The target is desulfoferrodoxin from Bacillota, possibly a single domain of it.

Target sequence: MKLLKCPICGNVVEMVEDHGVPLMCCGKKMEEIKAGAVDAATEKHVPVLKVDGDCLTAVVGDVMHPMTPEHLISNIWIEFADSSIKKVTLTSDDEPVAKFNIAGKSGKATVYEYCNLHGLWKTEIEL

Starting antibody Fv, numbered sequentially along each chain: VH: QVQLVESGGGLVQPGRSLRLSCAASGFTFGDVNMHWVRQVPGKGLEWVSGISKKEALIVYADFVKGRFTIARDNAKNSLFLQMNSLRAEDTALYYCAKVYYDYDTGLYGMDVWGQGTTVTVSS VL: AIQMTQSPSSLSASVGDRVTITCRTSQTGGGYYNWYQQKPGKAPKLLIYDASSLQSGVPSRFSGSGYGTDFTLTISSLQPEDFATYFCQQLVFAWAAFGQGTKVEIK

The two are predicted to dock like this:
Amino acid sequence: MKLLKCPICGNVVEMVEDHGVPLMCCGKKMEEIKAGAVDAATEKHVPVLKVDGDCLTAVVGDVMHPMTPEHLISNIWIEFADSSIKKVTLTSDDEPVAKFNIAGKSGKATVYEYCNLHGLWKTEIEL
Amino acid sequence: QVQLVESGGGLVQPGRSLRLSCAASGFTFGDVNMHWVRQVPGKGLEWVSGISKKEALIVYADFVKGRFTIARDNAKNSLFLQMNSLRAEDTALYYCAKVYYDYDTGLYGMDVWGQGTTVTVSS
Amino acid sequence: AIQMTQSPSSLSASVGDRVTITCRTSQTGGGYYNWYQQKPGKAPKLLIYDASSLQSGVPSRFSGSGYGTDFTLTISSLQPEDFATYFCQQLVFAWAAFGQGTKVEIK
């Protein structure tokens, strides 16, 4: 999964097909967001995963992250070994929790979360 | 001032059901995660179940999974434990506990407990 | 499931002694590592949170330390009111695990 962010307006986009041409937003090149690039607080952003049958629950993080309009986990994704992706979008009225159906999925999966202040974070799990 | 009061314990036969309640007062109930913890007299503490403040996360210990259901009613400041298919090994004193969480100071712990309600499962 | 193992399961000490209780978790799992005191007939009381921070109203003779899988509760000078059972805990969002407890007896 490849995410890009505008340094001016904060738009976040997923690059579905990459043909090597820069994306522009607000007159500036959009920049790739690298998971785990900012670690201001240990274990507060790394997703914690629990598998129960065909349900994977992701919680951000070891202690639940704040959910306010100014500071929240806005999205949680899972990327499977077959490259398929599922996404849950959250608001400040939600808890920082996502549930994914993992029926029929195997191999390495990666769960990503995006904090609007602290960036992209990930955890890997073998299904 | 801050108080949790459990009720609904009693003597029941194996295979029967019981519903525990926990009444909360002196704090904003909807702002905290809640747990059930049990203890056989003279033995250790055993975590049973937890529920997050908005119910997005509900978790059970393996030994009660499929038999017990945790629930909360934030409008009534109440926590519940529905216990089905009770077994002799479920005999214990059941506590409810609240978790205080402060992201900035790092406080995260079961800071207030009730006095407990006794469940006895015997023929 | 995470298992927490306390050592010793019981101990006897004199007033003024330094007492050390250890706790080991089966895996580094994140979350918070807490300590509770329980006196007979009473609910548990939070003493230490996040391995080393004292809860409000807890005497300074109590201290906690640890990192990774190994955690320690220390009572620097045991007092008569410290007769109790002590539990370590790992607490993560909506689940918890407790150690089996350590009974401290004062002679």

All structures and binding outcomes here are predictions drawn from computed models, not measurements.

## Trial 1: light-chain G31K

Carrying light-chain G31K, the binder is predicted to hold the target far more strongly than the starting design does, and it becomes the incumbent. In CDR-L1, the glycine backbone hydrogen-bonds to the target's loop residue D62, whereas the lysine makes no lasting contact.

Light-chain V92 and F93 also give up interactions with D62, while light-chain Y32 moves against it. Heavy-chain L57 gains target V97, and heavy-chain Y103 gains target H65. The benefit may come from this resettling, but the contacts do not explain its size.

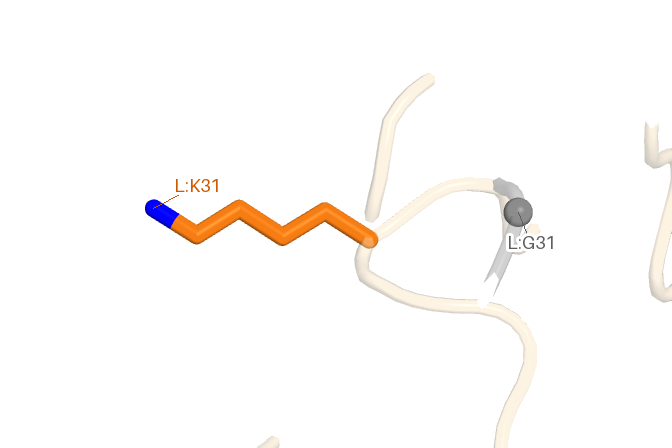
Light-chain G31K, with the old binder laid onto the new pose, the old side chain gray and the new one orange; target residues, blue in close-ups, are too distant to be drawn here. These views use one predicted model apiece and draw its polar contacts as dashes; some don't hold up in repeat predictions, and the text doesn't count them.

## Trial 2: heavy-chain L57M + light-chain Y32L

In the presence of heavy-chain L57M + light-chain Y32L, predicted binding is diminished, so the incumbent stays. In CDR-H2, the leucine rests against target V59, M64 and V97. Methionine keeps both valines but trades M64 for T57.

Leucine at light-chain 32 still meets target D62 and V63, as tyrosine does. Light-chain V92 regains D62, but light-chain F93 loses V48, G61 and D62 of the target. Looser packing is a plausible cause, though neither mutation can be singled out.

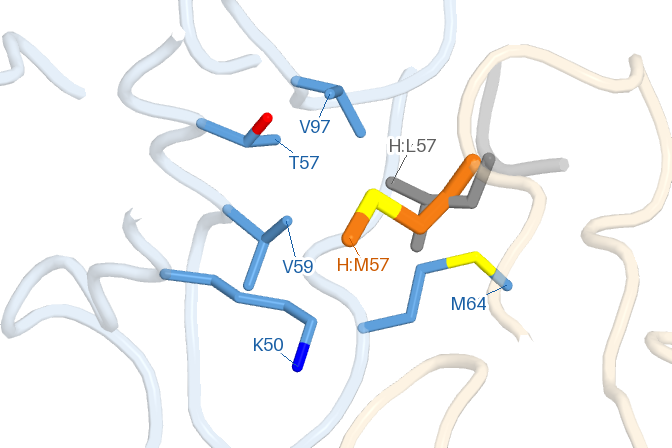
Heavy-chain L57M with target K50, T57, V59, M64 and V97.

## Trial 3: heavy-chain Y103V

Consider heavy-chain Y103V. Relative to the incumbent, the predicted affinity is lowered, and the mutation is dropped. This CDR-H3 tyrosine lies against target K44, H65 and P66, and its backbone hydrogen-bonds to K44. Valine holds none of these contacts steadily. That loss accompanies the decline, but one substitution cannot show whether the ring is needed or valine is simply a poor fit for the loop.

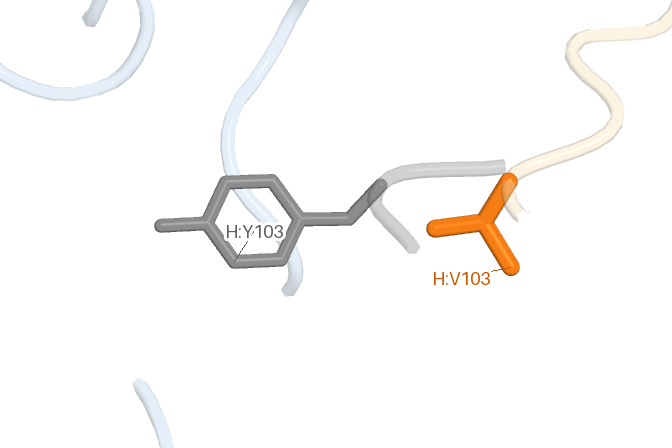
Heavy-chain Y103V, with the old binder laid onto the new pose and no target residue near enough to be drawn.

## Trial 4: light-chain V92F

Carrying light-chain V92F, the binder forms a stronger modelled interaction than the incumbent and replaces it. The valine in CDR-L3 has no stable contact with the target, while phenylalanine reaches V48 on a target strand. The longer, nonpolar side chain probably covers a hydrophobic surface that valine is too short to bury.

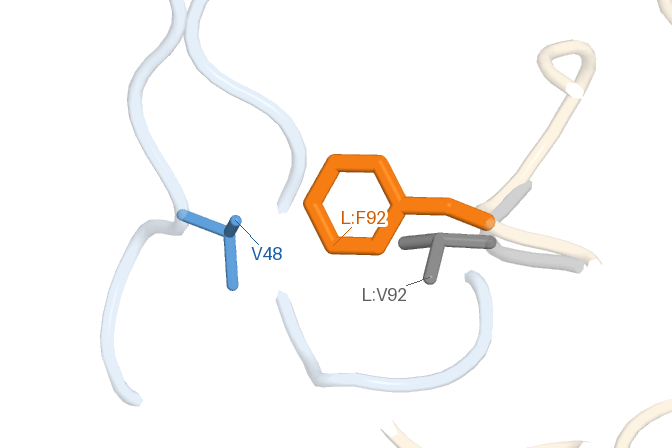
Light-chain V92F with target V48.

## Trial 5: light-chain Y32L + F93L

With light-chain Y32L + F93L present, binding appears diminished in the model, and neither mutation is kept. In CDR-L3, F93 spreads across target V48, V59 and the loop from G61 to M64. Leucine retains only V59 and M64.

At light-chain 32, leucine keeps target V63 but loses D62, and heavy-chain Y101 no longer leans on target M64. Replacing both rings seems to leave this loop less well covered, although the share due to each mutation is unknown.

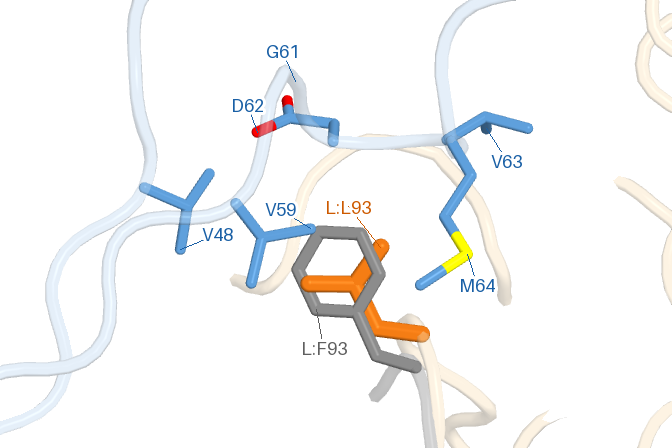
Light-chain F93L with target V48, V59 and G61 through M64.

## Trial 6: heavy-chain Y103P

Consider heavy-chain Y103P. The computed affinity is about that of the incumbent, which stays in place. Proline only grazes target K44, where tyrosine lies against K44, H65 and P66. Light-chain Y32 also loses target V63.

The tyrosine's contacts therefore seem dispensable, and their loss alone is unlikely to account for the valine result. Proline and valine constrain a backbone differently, but the contacts do not reveal why their outcomes differ.

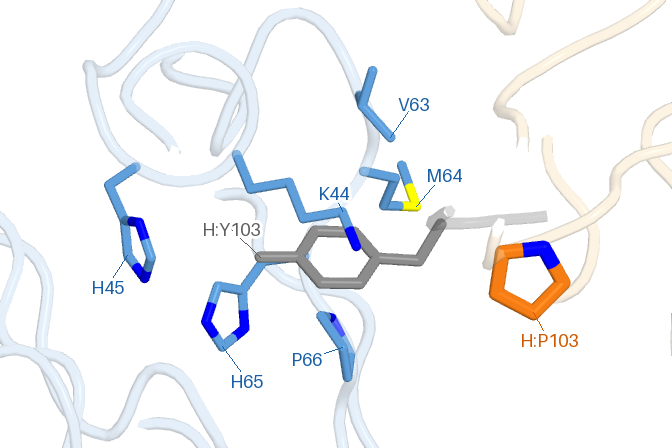
Heavy-chain Y103P with target K44, H45 and V63 through P66.

## Trial 7: light-chain Y32R

Carrying light-chain Y32R, the binder has a stronger predicted interaction than the incumbent, and the mutation joins light-chain G31K + V92F. Tyrosine sits against target D62 and V63. Arginine gives up V63 but stays against D62 and forms a salt bridge with it, while light-chain F92 gains target V59.

A positive charge beside this aspartate is the likely benefit, since neither tyrosine nor leucine can form that ion pair.

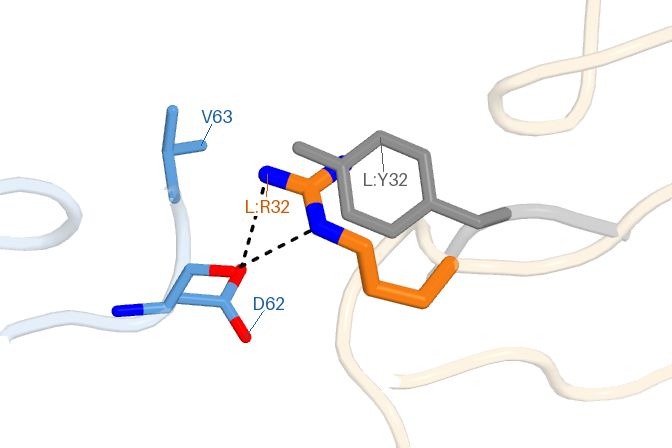
Light-chain Y32R with target D62 and V63.

## Trial 8: heavy-chain L57F + Y101W

In the presence of heavy-chain L57F + Y101W, predicted binding is greatly diminished, and the incumbent stands. Phenylalanine keeps the leucine's contact with target V59 but exchanges V97 for T57. In CDR-H3, tryptophan preserves the tyrosine's hydrogen bond to the backbone of target M64, while shifting from V63 toward H65 and P66.

Heavy-chain K53 and K54 gain packing near target D93 and E95, and light-chain F93 trades target V63 for V97. Light-chain R32 loses its salt bridge, and light-chain F92 loses target D62. Changes this widespread suggest a displaced binder, but this trial cannot say which larger ring is responsible.

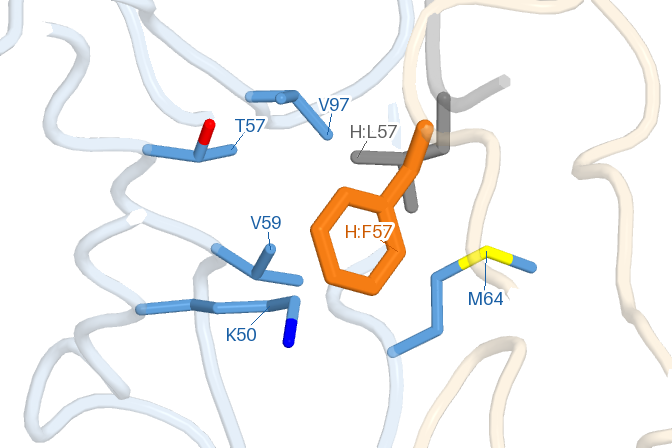
Heavy-chain L57F with target K50, T57, V59, M64 and V97.

## Trial 9: light-chain F93I

Consider light-chain F93I. Against the incumbent, the modelled affinity is lowered, so phenylalanine stays. Isoleucine keeps target V59 and M64 but loses D62 and V63, much as leucine did. Being hydrophobic is apparently not enough here, and a short, branched side chain may lack the reach or shape to follow the target loop.

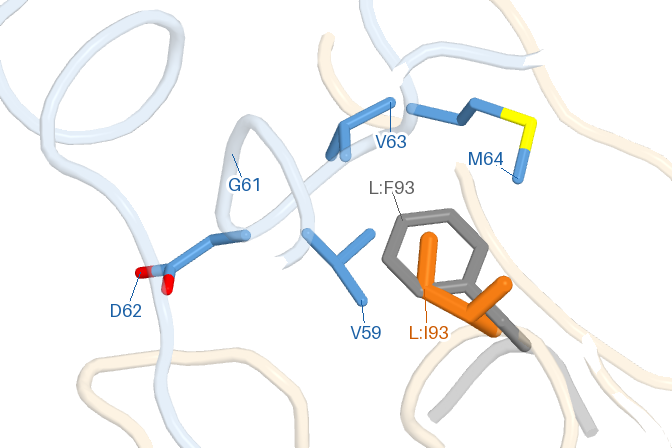
Light-chain F93I with target V59 and G61 through M64.

## Trial 10: heavy-chain Y103E

Carrying heavy-chain Y103E, the binder roughly matches the incumbent in predicted strength, and the mutation is not adopted. Tyrosine here touches target K44 and the stretch from V63 to P66. Glutamate finds no steady partner, not even the oppositely charged K44. As with proline, a broad contact disappears at no clear cost, which suggests that this position contributes little.

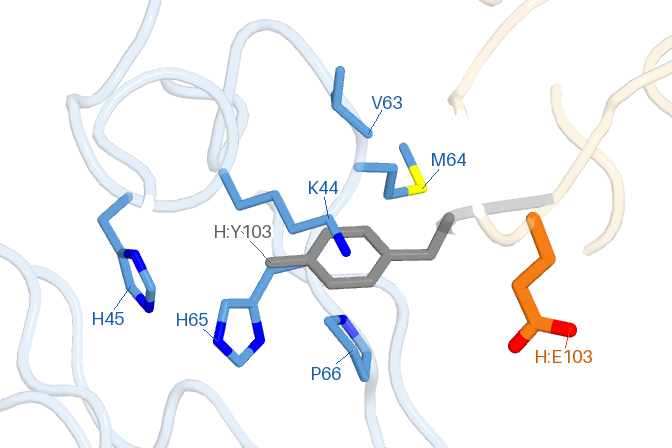
Heavy-chain Y103E with target K44, H45 and V63 through P66.

## Trial 11: heavy-chain L57Y

With heavy-chain L57Y, binding appears sharply diminished in the model, and leucine is retained. Like phenylalanine, tyrosine meets target T57 and V59 and leaves V97.

Heavy-chain K53 picks up target M64 and E95, and light-chain F93 picks up target P96. Meanwhile light-chain F92 loses target K50 and V59, and heavy-chain Y103 loses target H65. A rigid ring probably cannot fit where leucine bridges the target's V59 and V97, and so unsettles both chains.

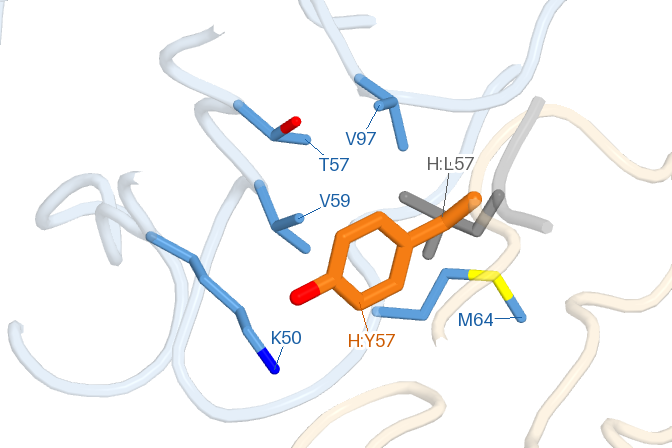
Heavy-chain L57Y with target K50, T57, V59, M64 and V97.

## Trial 12: light-chain K31G + F93M

Consider light-chain K31G + F93M. Relative to the incumbent, the expected affinity is raised, and both mutations are carried forward. The lysine has no steady contact, and returning to glycine restores the backbone hydrogen bond to target D62. Methionine keeps the phenylalanine's hold on target V63 and M64 but releases V59 and D62.

Heavy-chain Y108 gains a hydrogen bond to the backbone of target D62, while heavy-chain Y103 loses target H65. Flexible methionine may suit the loop because it reaches V63, which leucine and isoleucine miss, but neither mutation can be credited alone. The early advantage of lysine may depend on its neighbors, which have since changed.

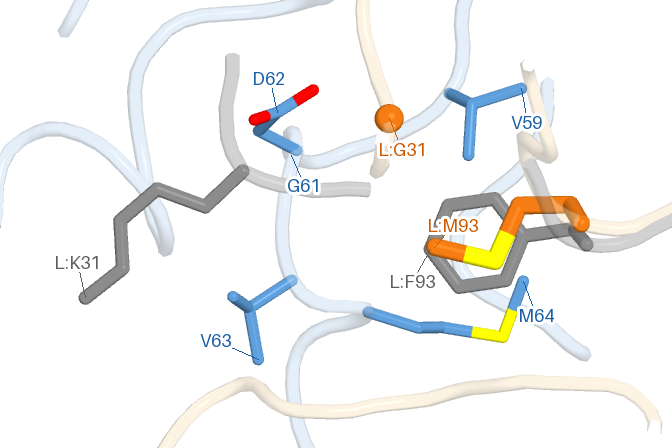
Light-chain K31G + F93M with target V59 and G61 through M64.

## Trial 13: light-chain R32Y + F92V

Carrying light-chain R32Y + F92V, the binder is predicted to interact far more weakly than the incumbent, which remains. These reversions remove the arginine that pairs with target D62 and the ring that covers target V48, K50, V59 and D62. The model cannot place this variant reliably, so its contacts are unknown. The result agrees with the earlier gains at both positions without separating them.

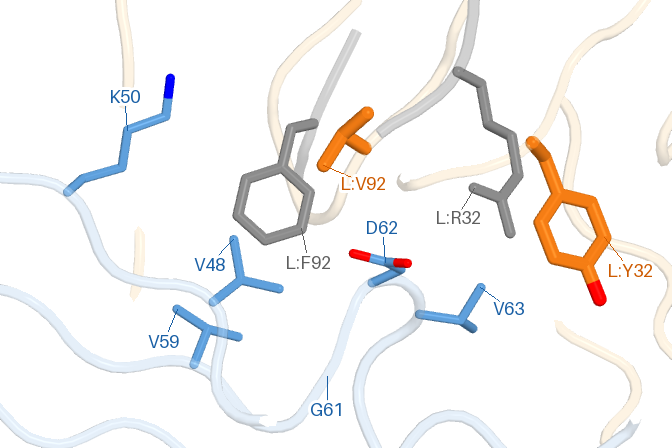
Light-chain R32Y + F92V with target V48, K50, V59 and G61 through V63.

## Trial 14: heavy-chain L57F

In the presence of heavy-chain L57F alone, predicted binding is greatly diminished, and the mutation is discarded. Leucine nestles against target V59 and V97, whereas the phenylalanine variant settles into no trustworthy arrangement. Its contacts cannot be interpreted, but the outcome echoes tyrosine and supports the inference that this site has no room for a ring.

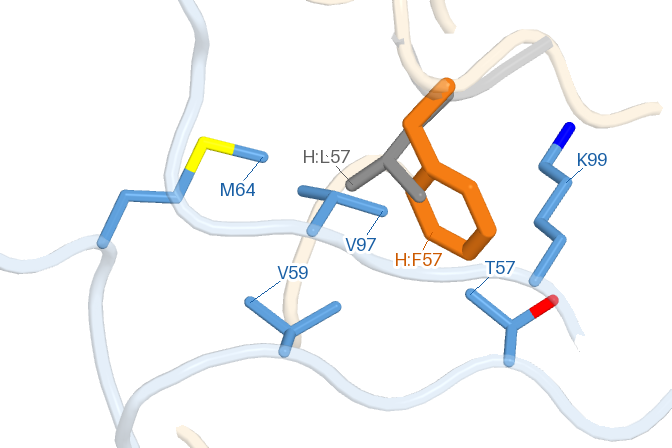
Heavy-chain L57F with target T57, V59, M64, V97 and K99.

## Trial 15: light-chain F92V

Consider light-chain F92V alone. The computed affinity falls far below the incumbent's, so phenylalanine is kept. Valine still touches target D62 but loses V48, K50 and V59.

Light-chain R32 loses its salt bridge, heavy-chain Y108 loses its hydrogen bond to target D62, and heavy-chain Y103 loses target V63. New heavy-chain contacts with the target's V63 and M64 do not compensate. The ring seems both to bury surface and to hold neighboring polar groups in position.

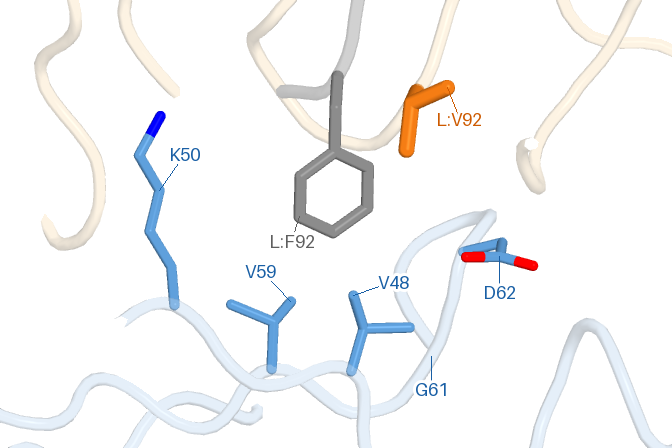
Light-chain F92V with target V48, K50, V59, G61 and D62.

## Trial 16: heavy-chain Y101W

Carrying heavy-chain Y101W, the binder about equals the incumbent in modelled strength and does not displace it. Tyrosine rests on target V63 and hydrogen-bonds to the backbone of M64, while tryptophan only brushes M64. The contacts do not explain why this costs so little. Together with trial 14, the result points to heavy-chain L57F as the likelier cause of the decline in trial 8.

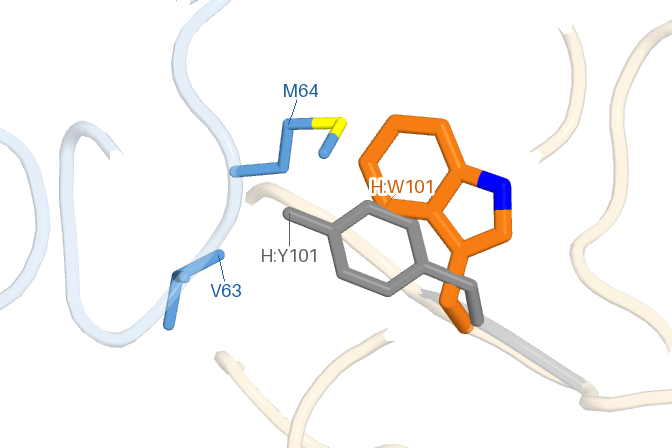
Heavy-chain Y101W with target V63 and M64.

## The final design and what the target wants

The best design is the one from trial 12, which differs from the start by light-chain Y32R + V92F + F93M. Its interface is modelled with confidence, and it is predicted to bind far more strongly than the starting design.

Final sequence: VH: QVQLVESGGGLVQPGRSLRLSCAASGFTFGDVNMHWVRQVPGKGLEWVSGISKKEALIVYADFVKGRFTIARDNAKNSLFLQMNSLRAEDTALYYCAKVYYDYDTGLYGMDVWGQGTTVTVSS VL: AIQMTQSPSSLSASVGDRVTITCRTSQTGGGRYNWYQQKPGKAPKLLIYDASSLQSGVPSRFSGSGYGTDFTLTISSLQPEDFATYFCQQLFMAWAAFGQGTKVEIK

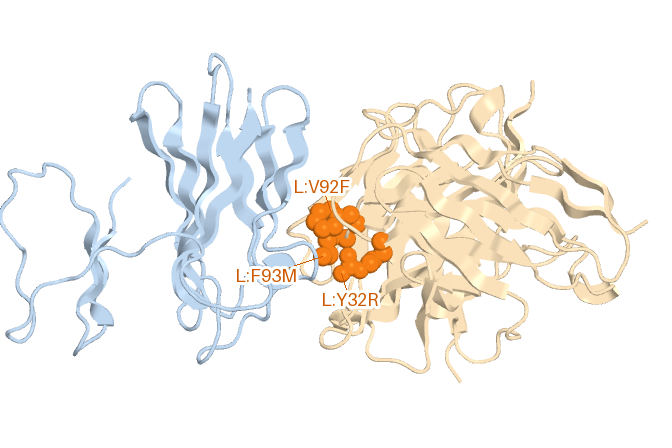
The final complex, with the target pale blue, the binder pale orange and the side chains that differ from the start as orange spheres.

The predictions favor a binder that covers the target's strand residues V48, V59 and V97 with well-fitted hydrophobic side chains and meets D62 with a positive charge. That means phenylalanine at light-chain 92, leucine at heavy-chain 57 and arginine at light-chain 32. At light-chain 93 they favor a side chain that reaches both V63 and M64 of the target, with methionine preferred as a pair with light-chain G31.

The final model also keeps an untested polar network. Heavy-chain S52 and the backbone of K54 through A56 hydrogen-bond to target E95, and heavy-chain framework K65 forms a salt bridge with target D52. Heavy-chain 101 and 103 look more forgiving, though no replacement improves on their tyrosines.

The predictions weigh most heavily against aromatic rings at heavy-chain 57 and valine at light-chain 92. They also disfavor isoleucine at light-chain 93 and valine at heavy-chain 103, and less certainly leucine at light-chain 32 or 93, which appears only alongside another mutation.